# Mutating a minibinder against bacterial orotate phosphoribosyltransferase

An isoleucine on a short helix marked this site on bacterial orotate phosphoribosyltransferase. The starting design, a 90-residue minibinder, gathered hydrophobic side chains around it and formed salt bridges nearby.

Target sequence: MAGTVNALVSRRRGHFRMESGYHSAWWHELESLFDHPVQLRPFVSELAVRLSSHRPEAVCGPESGGAKLARLIASELGVQCLVAERFETRASGMFPVAYRIPAILRRSASERSVAIVDDAISAGSAVRGAHADLVACGARPVAIGALIVFGDAAARFAADAGLALEGIERLPLELWLPGDCPLCAAGVALETIAAG

Starting binder sequence: SSPERRAERTAFFKEFFDLVEDVAGGDAKKFLYPVDDDLTPEQIKKFDELIKKMKKVLKPMQIYIFYLFLKAGGTKEQIDELVDAVDADD

In silico complex, binder last:
């Protein structure tokens, strides 16, 4: 039978600044999930079934793993696929990245119910950004879906935004504001891995 | 994918690229980022008409294939390659 999504994810310990601005002691190699399509398929199909109960007319995923997942789920549901691209990044602060849906896809998203998906959600930088632009273009987000939900931030965001949350697997992950980060306090240098 | 469907898709893409020329000088990447405030009312009307035609000619995932083509900087001269990619998804 199928194992867990977490079993397909490699990770390493260090000191990382996430796209959201939070610090973490762990970096998860989520892009590699899509190198395992046979093993991933049951989890994608389960997520698609859960999301179908919200009757989405489109599935939107933030770049890049979310967009790959959205393509798979939209194909299974027979609905439109949308992507939210990284658009602008502020120099500093929390949640500095804004997302935007490209013009050709934006105009077809207006007044549609949309499920937002990502391969994993922690603080929710990408799904928050996708949600903001979907609302701006007149779409109606109805649900958030992920293969892995880390911690409680996604549930709080979903509740605040009036969205359902469908997570295949839920795992703990400690995140710190920069001023509260014990690795910063211990003088451990941040690693420069990814902008996300 | 029939010759008739291929011809229909080719005609649609040519018409779409007329709008890309009008809005963005033929630059597909630039076309992806205009906001409604930057388009004239006539350009908005034409874009809406093309979106309706697109939904009749392309399946949802084929629309996404078209988006990827534009993101890669695809040109009017490459429409045959685009139709090949769309037909392969049938």
């Amino acid at each position: 039978m199928a194992g867990t999504v977490n079993a397909l994810v490699s990770r390493r310990r260090g000191h990382f600044r996430m796209e959201s601005g939070y610090h973490s002691a762990w970096w998860h190699e989520l892009e590699s999930l899509f190198d395992h399509p046979v093993q991933l398929r049951p989890f994608v199909s389960e997520l698609a079934v859960r999301l179908s109960s919200h009757r989405p007319e489109a599935v939107c995923g933030p770049e890049s793993g979310g967009a790959k997942l959205a393509r798979l789920i939209a194909s299974e549901l027979g609905v439109q696929c949308l992507v939210a691209e990284r658009f602008e990044t502020r120099a500093s602060g929390m949640f500095p990245v804004a997302y935007r849906i490209p013009a050709i896809l934006r105009r077809s998203a207006s007044e549609r119910s949309v499920a937002i998906v990502d391969d994993a959600i922690s603080a929710g930088s990408a799904v928050r950004g996708a949600h903001a632009d979907l609302v701006a273009c007149g779409a109606r987000p109805v649900a958030i879906g992920a293969l892995i939900v880390f911690g409680d931030a996604a549930a709080r965001f979903a509740a605040d935004a009036g969205l359902a949350l469908e997570g295949i697997e839920r795992l703990p992950l400690e995140l710190w504001l920069p001023g509260d980060c014990p690795l910063c306090a211990a003088g451990v240098a941040l690693e420069t891995i990814a902008a996300g | 994918s029939s010759p008739e469907r291929r011809a229909e898709r080719t005609a649609f893409f040519k018409e779409f690229f007329d709008l890309v020329e009008d809005v963005a000088g033929g630059d597909a990447k630039k076309f992806l980022y205009p906001v409604d405030d930057d388009l004239t009312p006539e350009q908005i009307k034409k874009f809406d008409e093309l979106i309706k035609k697109m939904k009749k000619v392309l399946k949802p995932m084929q629309i996404y294939i078209f988006y990827l083509f534009l993101k890669a900087g695809g040109t009017k001269e490459q429409i045959d390659e685009l139709v090949d990619a769309v037909d392969a998804d049938d």

All structures and changes in binding were computed predictions, and none was checked by experiment. Each candidate was made from, and compared with, the best design so far, called the incumbent.

## Y67R

Replacing binder Tyr67 with arginine was expected to hurt binding badly. From helix 4, the tyrosine had packed against target Val83, Pro102, Ile104 and Leu105 and hydrogen-bonded to Glu85. The candidate could not be placed reliably on the target. Arginine can pair with glutamate, but its charge probably suited the hydrophobic part of this patch poorly.

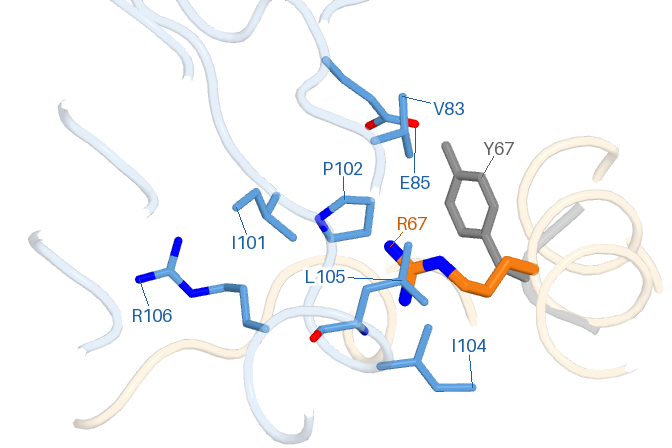
Y67R laid onto the earlier pose, with the old side chain gray, the new one orange, and target residues including Val83, Glu85 and Ile104 blue. Here and below, any dashes link polar atoms that lie close in one sampled model; the text goes by what most predictions agree on, which may be fewer bonds.

## Y33R

In binder helix 2, Y33R was expected to make little difference, so the incumbent stayed. Tyr33 had hydrogen-bonded to target Glu85, whereas the arginine only grazed Phe87. The backbone hydrogen bond between binder Leu32 and target Ala103 also disappeared. The contacts did not explain why these losses were tolerated.

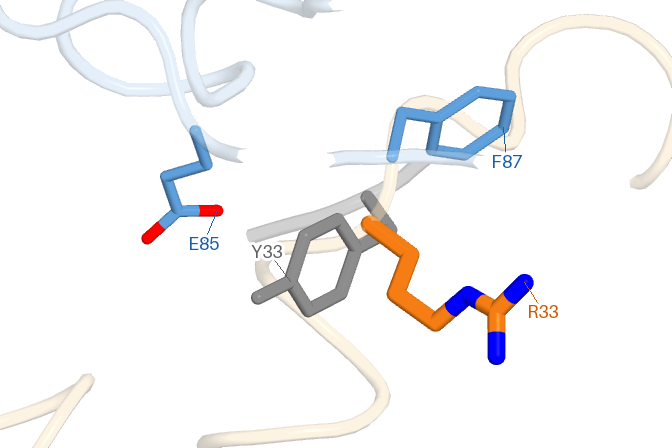
Y33R beside target Glu85 and Phe87.

## D36S, F47A and D48E

Together, D36S, F47A and D48E were expected to hurt severely. Binder Asp36, in a loop, and Asp48, in helix 3, had formed salt bridges with target Arg107, while binder Phe47 lay against that arginine and Ala103. No dependable pose emerged. Serine removed a charge, alanine removed a ring and glutamate lengthened an acid, but their effects could not be separated.

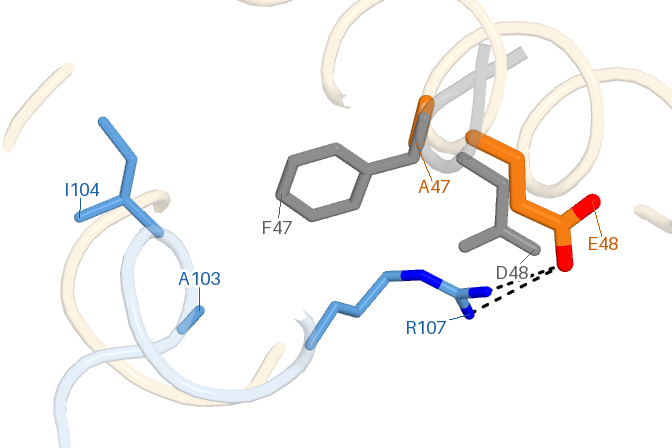
F47A and D48E near target Ala103, Ile104 and Arg107.

## F47D

The single mutation F47D was expected to hurt greatly. The binder's ring had covered target Ala103 and Arg107, and with aspartate the binding arrangement became uncertain. An acid beside an arginine can look attractive, but this position apparently needed nonpolar surface, which can pack on both an alanine and an arginine's hydrocarbon stem.

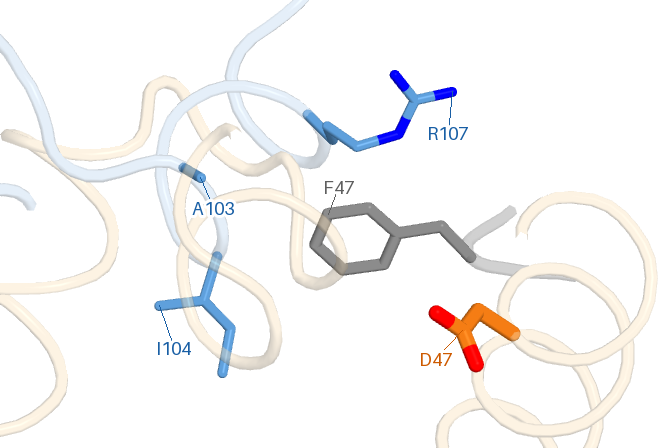
F47D laid onto the earlier pose, with target Ala103, Ile104 and Arg107.

## F47V

A candidate carrying F47V was also expected to hurt binding substantially. Valine still touched target Arg107 but no longer reached Ala103, and binder Asp36 lost its salt bridge. New packing of binder Leu32 on target Ile104, and binder Tyr67 on target Glu85, did not compensate. Hydrophobicity without sufficient reach seemed inadequate.

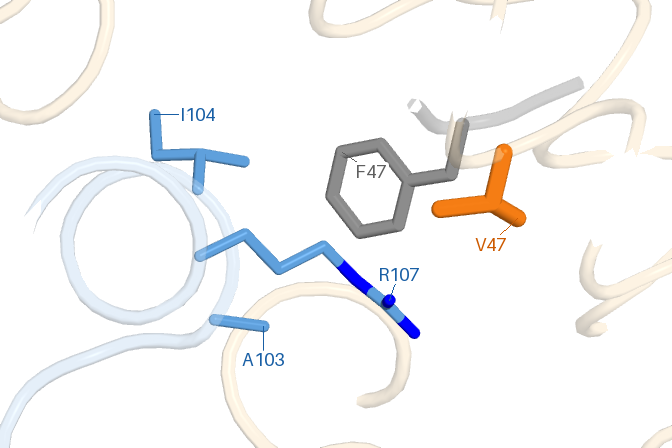
F47V facing target Ala103, Ile104 and Arg107.

## F47W

F47W was expected to hurt, though less than the smaller replacements. Tryptophan packed on target Ala103 and Ile104 but left Arg107, while binder Tyr67 gained packing on target Glu85. Across the series, a large aromatic group appeared to be the nearest substitute, with phenylalanine's shape fitting best.

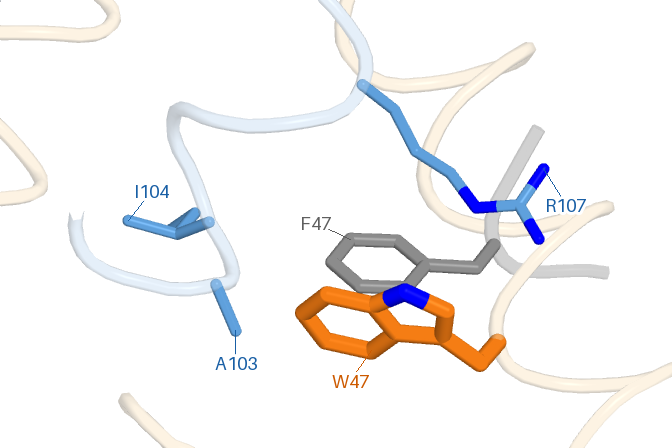
F47W alongside target Ala103, Ile104 and Arg107.

## Y67S

Back in helix 4, Y67S was expected to hurt sharply. The candidate had no trustworthy pose. Serine kept a hydroxyl but was probably too short to reach target Glu85 or cover the surface around Val83 and Leu105. Both this result and Y67R suggested that the ring mattered.

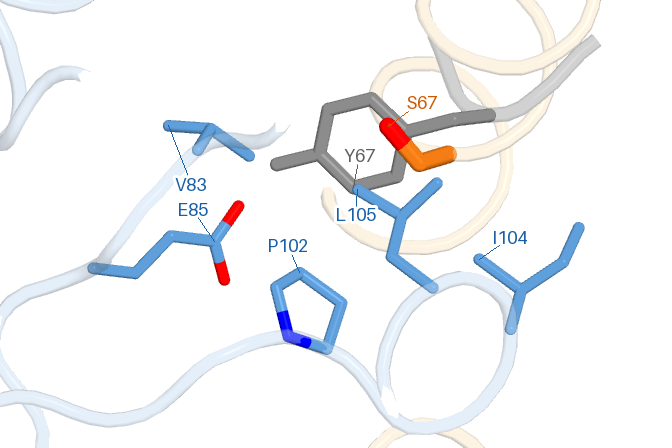
Y67S with target Val83, Glu85, Pro102, Ile104 and Leu105.

## P34V

The loop mutation P34V was expected to help, and this candidate became the incumbent. Binder Pro34 had rested on target Ala103, whereas valine only brushed Ala103 and Arg100. These contacts did not account for the gain. Removing proline's backbone constraint may have let the loop settle more comfortably.

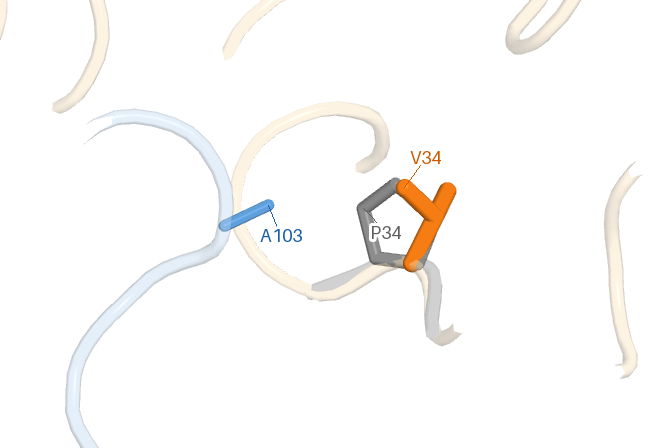
P34V next to target Ala103.

## Y33F, Y64V and K71F

Combining Y33F, Y64V and K71F was expected to hurt heavily. In the incumbent, binder Tyr33 hydrogen-bonded to target Glu85 and packed on it and Pro102. In helix 4, binder Tyr64 lay on target Arg71, Cys81 and Val83, and binder Lys71 formed salt bridges with target Glu63 and Glu85.

The candidate's placement was unresolved. The phenylalanines removed polar partners of Glu85 and the valine removed bulk, so either kind of loss could have contributed.

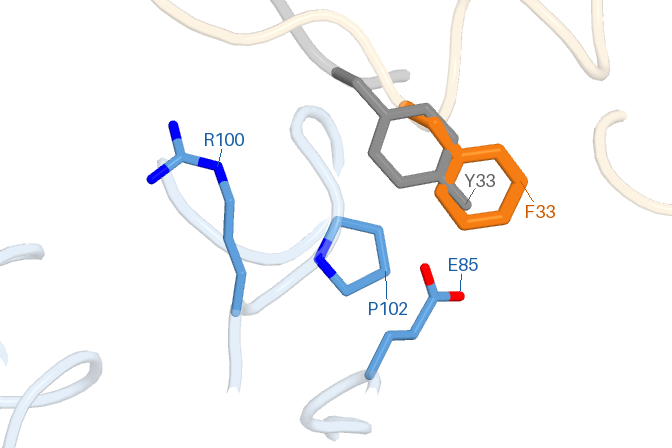
Y33F near target Glu85, Arg100 and Pro102.

## I51Q, K55H and Y64T

The set I51Q, K55H and Y64T was expected to hurt. In binder helix 3, Ile51 had packed on target Arg107 and Ser108, but glutamine made only glancing contacts. Binder Lys55 had touched target Ser108, and histidine touched Arg107 as well.

Binder Thr64 hydrogen-bonded to target Gln80 and the Cys81 backbone but gave up the tyrosine's packing on Arg71 and Val83. Binder Met61 also lost target Arg71 and Cys81. Lost packing plausibly outweighed the new hydrogen bonds.

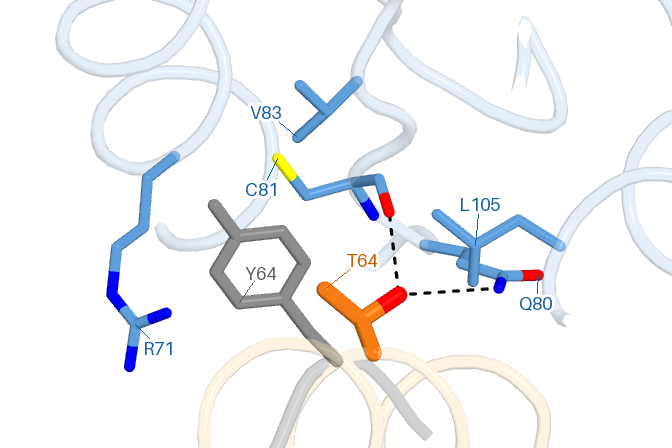
Y64T among target Arg71, Gln80, Cys81 and Val83.

## K55H

On its own, K55H was expected to help, and it joined P34V in the incumbent. Lysine had packed on target Ser108 with its positive charge close to Arg112. Histidine, usually neutral, hydrogen-bonded to Ser108 and probably eased that repulsion. The gain came despite lost packing of binder Ile51 on target Ser108 and binder Pro60 on target Gln80. The preceding combination had thus apparently masked a useful mutation.

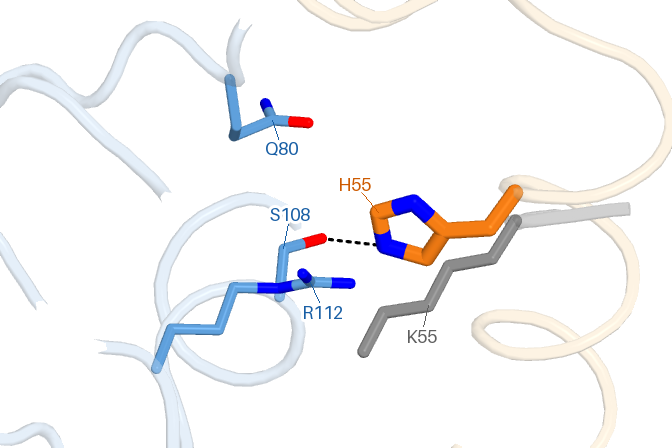
K55H with target Gln80, Ser108 and Arg112.

## E21D

Shortening an acid in binder helix 1 through E21D was expected neither to help nor to hurt appreciably. Neither side chain made a persistent contact with the target, consistent with that neutral result. The mutation was not kept.

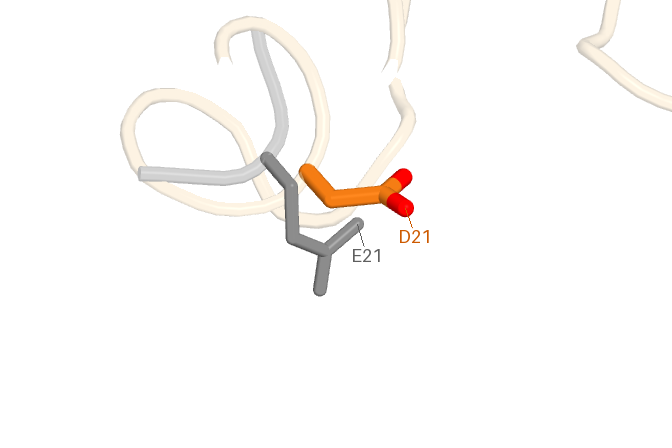
E21D, with no target residue close enough to draw.

## F47V with P34V and K55H in place

Retried on the updated incumbent, F47V was again expected to hurt badly. Valine retained target Arg107 and lost Ala103, as before. This time binder Tyr67 and Leu70 also came away from target Ile104, although binder Pro60 regained target Gln80. Shrinking position 47 seemed to disturb packing beyond its own contacts.

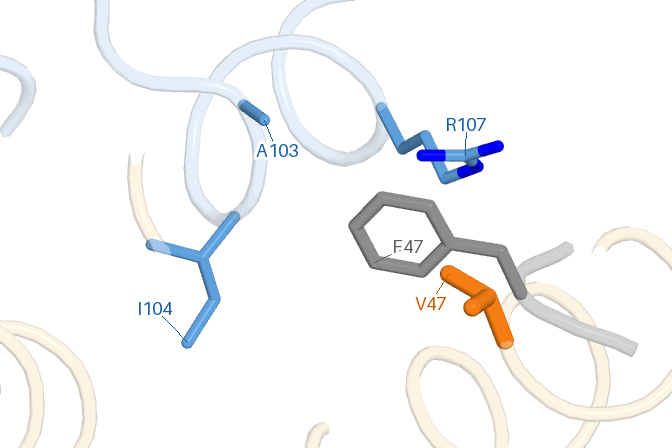
F47V beside target Ala103, Ile104 and Arg107.

## V34A, P60A and F66H

As a group, V34A, P60A and F66H were expected to hurt a great deal. Binder Val34 had lightly touched target Ala103, while Pro60 and Phe66 in helix 4 had packed on target Val79 and Ile104, respectively. No convincing complex was predicted. A polar histidine beside Ile104 was one plausible cause, but the alanines could also have contributed.

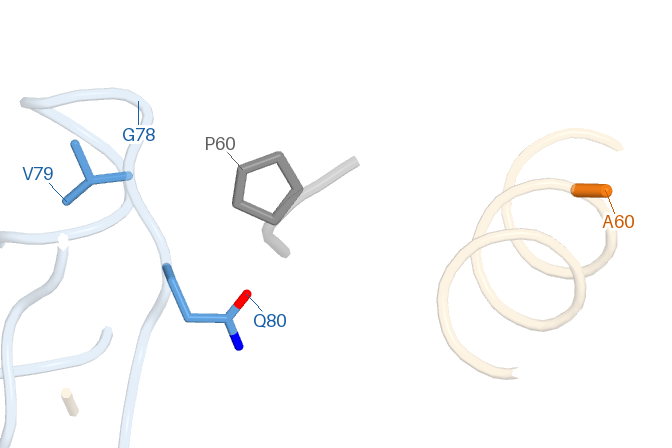
P60A laid onto the earlier pose, near target Gly78, Val79 and Gln80.

## F16Y, L32F and Y33W

Introduced together, F16Y, L32F and Y33W were expected to help, and all were kept. In binder helix 1, Tyr16 preserved phenylalanine's contact with target Ile104. In helix 2, Phe32 retained leucine's packing on target Pro102 and its backbone hydrogen bond with Ala103, and added packing on Glu85. Binder Trp33 gave up the hydrogen bond to target Glu85 but spread across Glu85, Phe87 and Arg100, making a backbone hydrogen bond to the last.

Elsewhere, binder Val35 gained packing on target Arg100 and Arg106, as did binder Lys71 on target Glu85. Binder Met61 and Tyr67 lost target Ser75 and Ile104, respectively. Broader aromatic coverage may have explained the gain, though no single mutation could be credited.

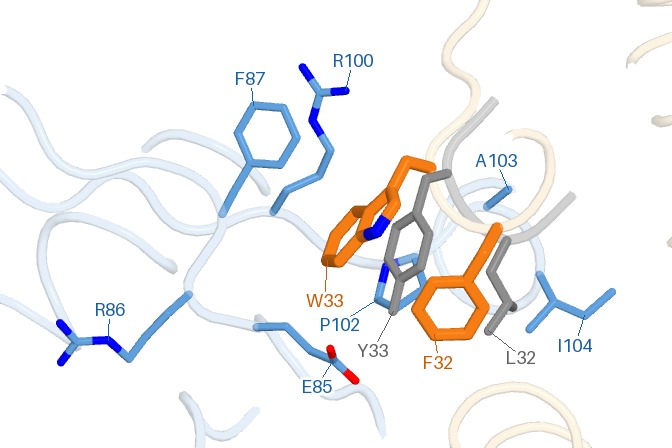
Y33W and L32F against target Glu85, Phe87, Arg100 and Pro102.

## The final design and what the target favored

That candidate was the best overall. Carrying F16Y, L32F, Y33W, P34V and K55H, it was predicted to bind far better than the start, with a confidently modelled interface.

Final binder sequence: SSPERRAERTAFFKEYFDLVEDVAGGDAKKFFWVVDDDLTPEQIKKFDELIKKMHKVLKPMQIYIFYLFLKAGGTKEQIDELVDAVDADD

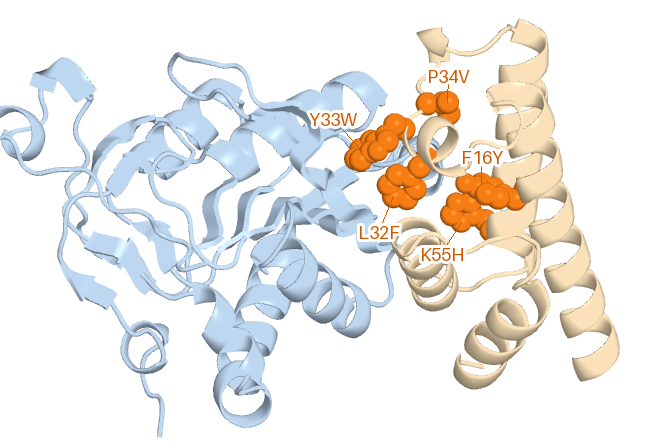
The final complex, with the target pale blue, the binder pale orange and side chains that differ from the start shown as orange spheres.

The predictions most clearly favored phenylalanine at binder position 47, against target Ala103, Ile104 and Arg107, and tyrosine at 67, combining hydrophobic packing with a hydrogen bond to target Glu85. They also favored valine over proline at 34, histidine over lysine at 55, and the aromatic set at 16, 32 and 33.

Other features were retained without being tested singly. Binder Met54, Phe66 and Leu70 surrounded target Ile104 with nonpolar surface, and binder Tyr64 covered target Arg71 and Cys81. Binder Asp36 and Asp48 paired with target Arg107, and binder Lys71 with target Glu85.

The predictions argued against shrinking, charging or enlarging binder Phe47, replacing Tyr67 with a small or charged residue and, less certainly, trading broad packing for polar contacts.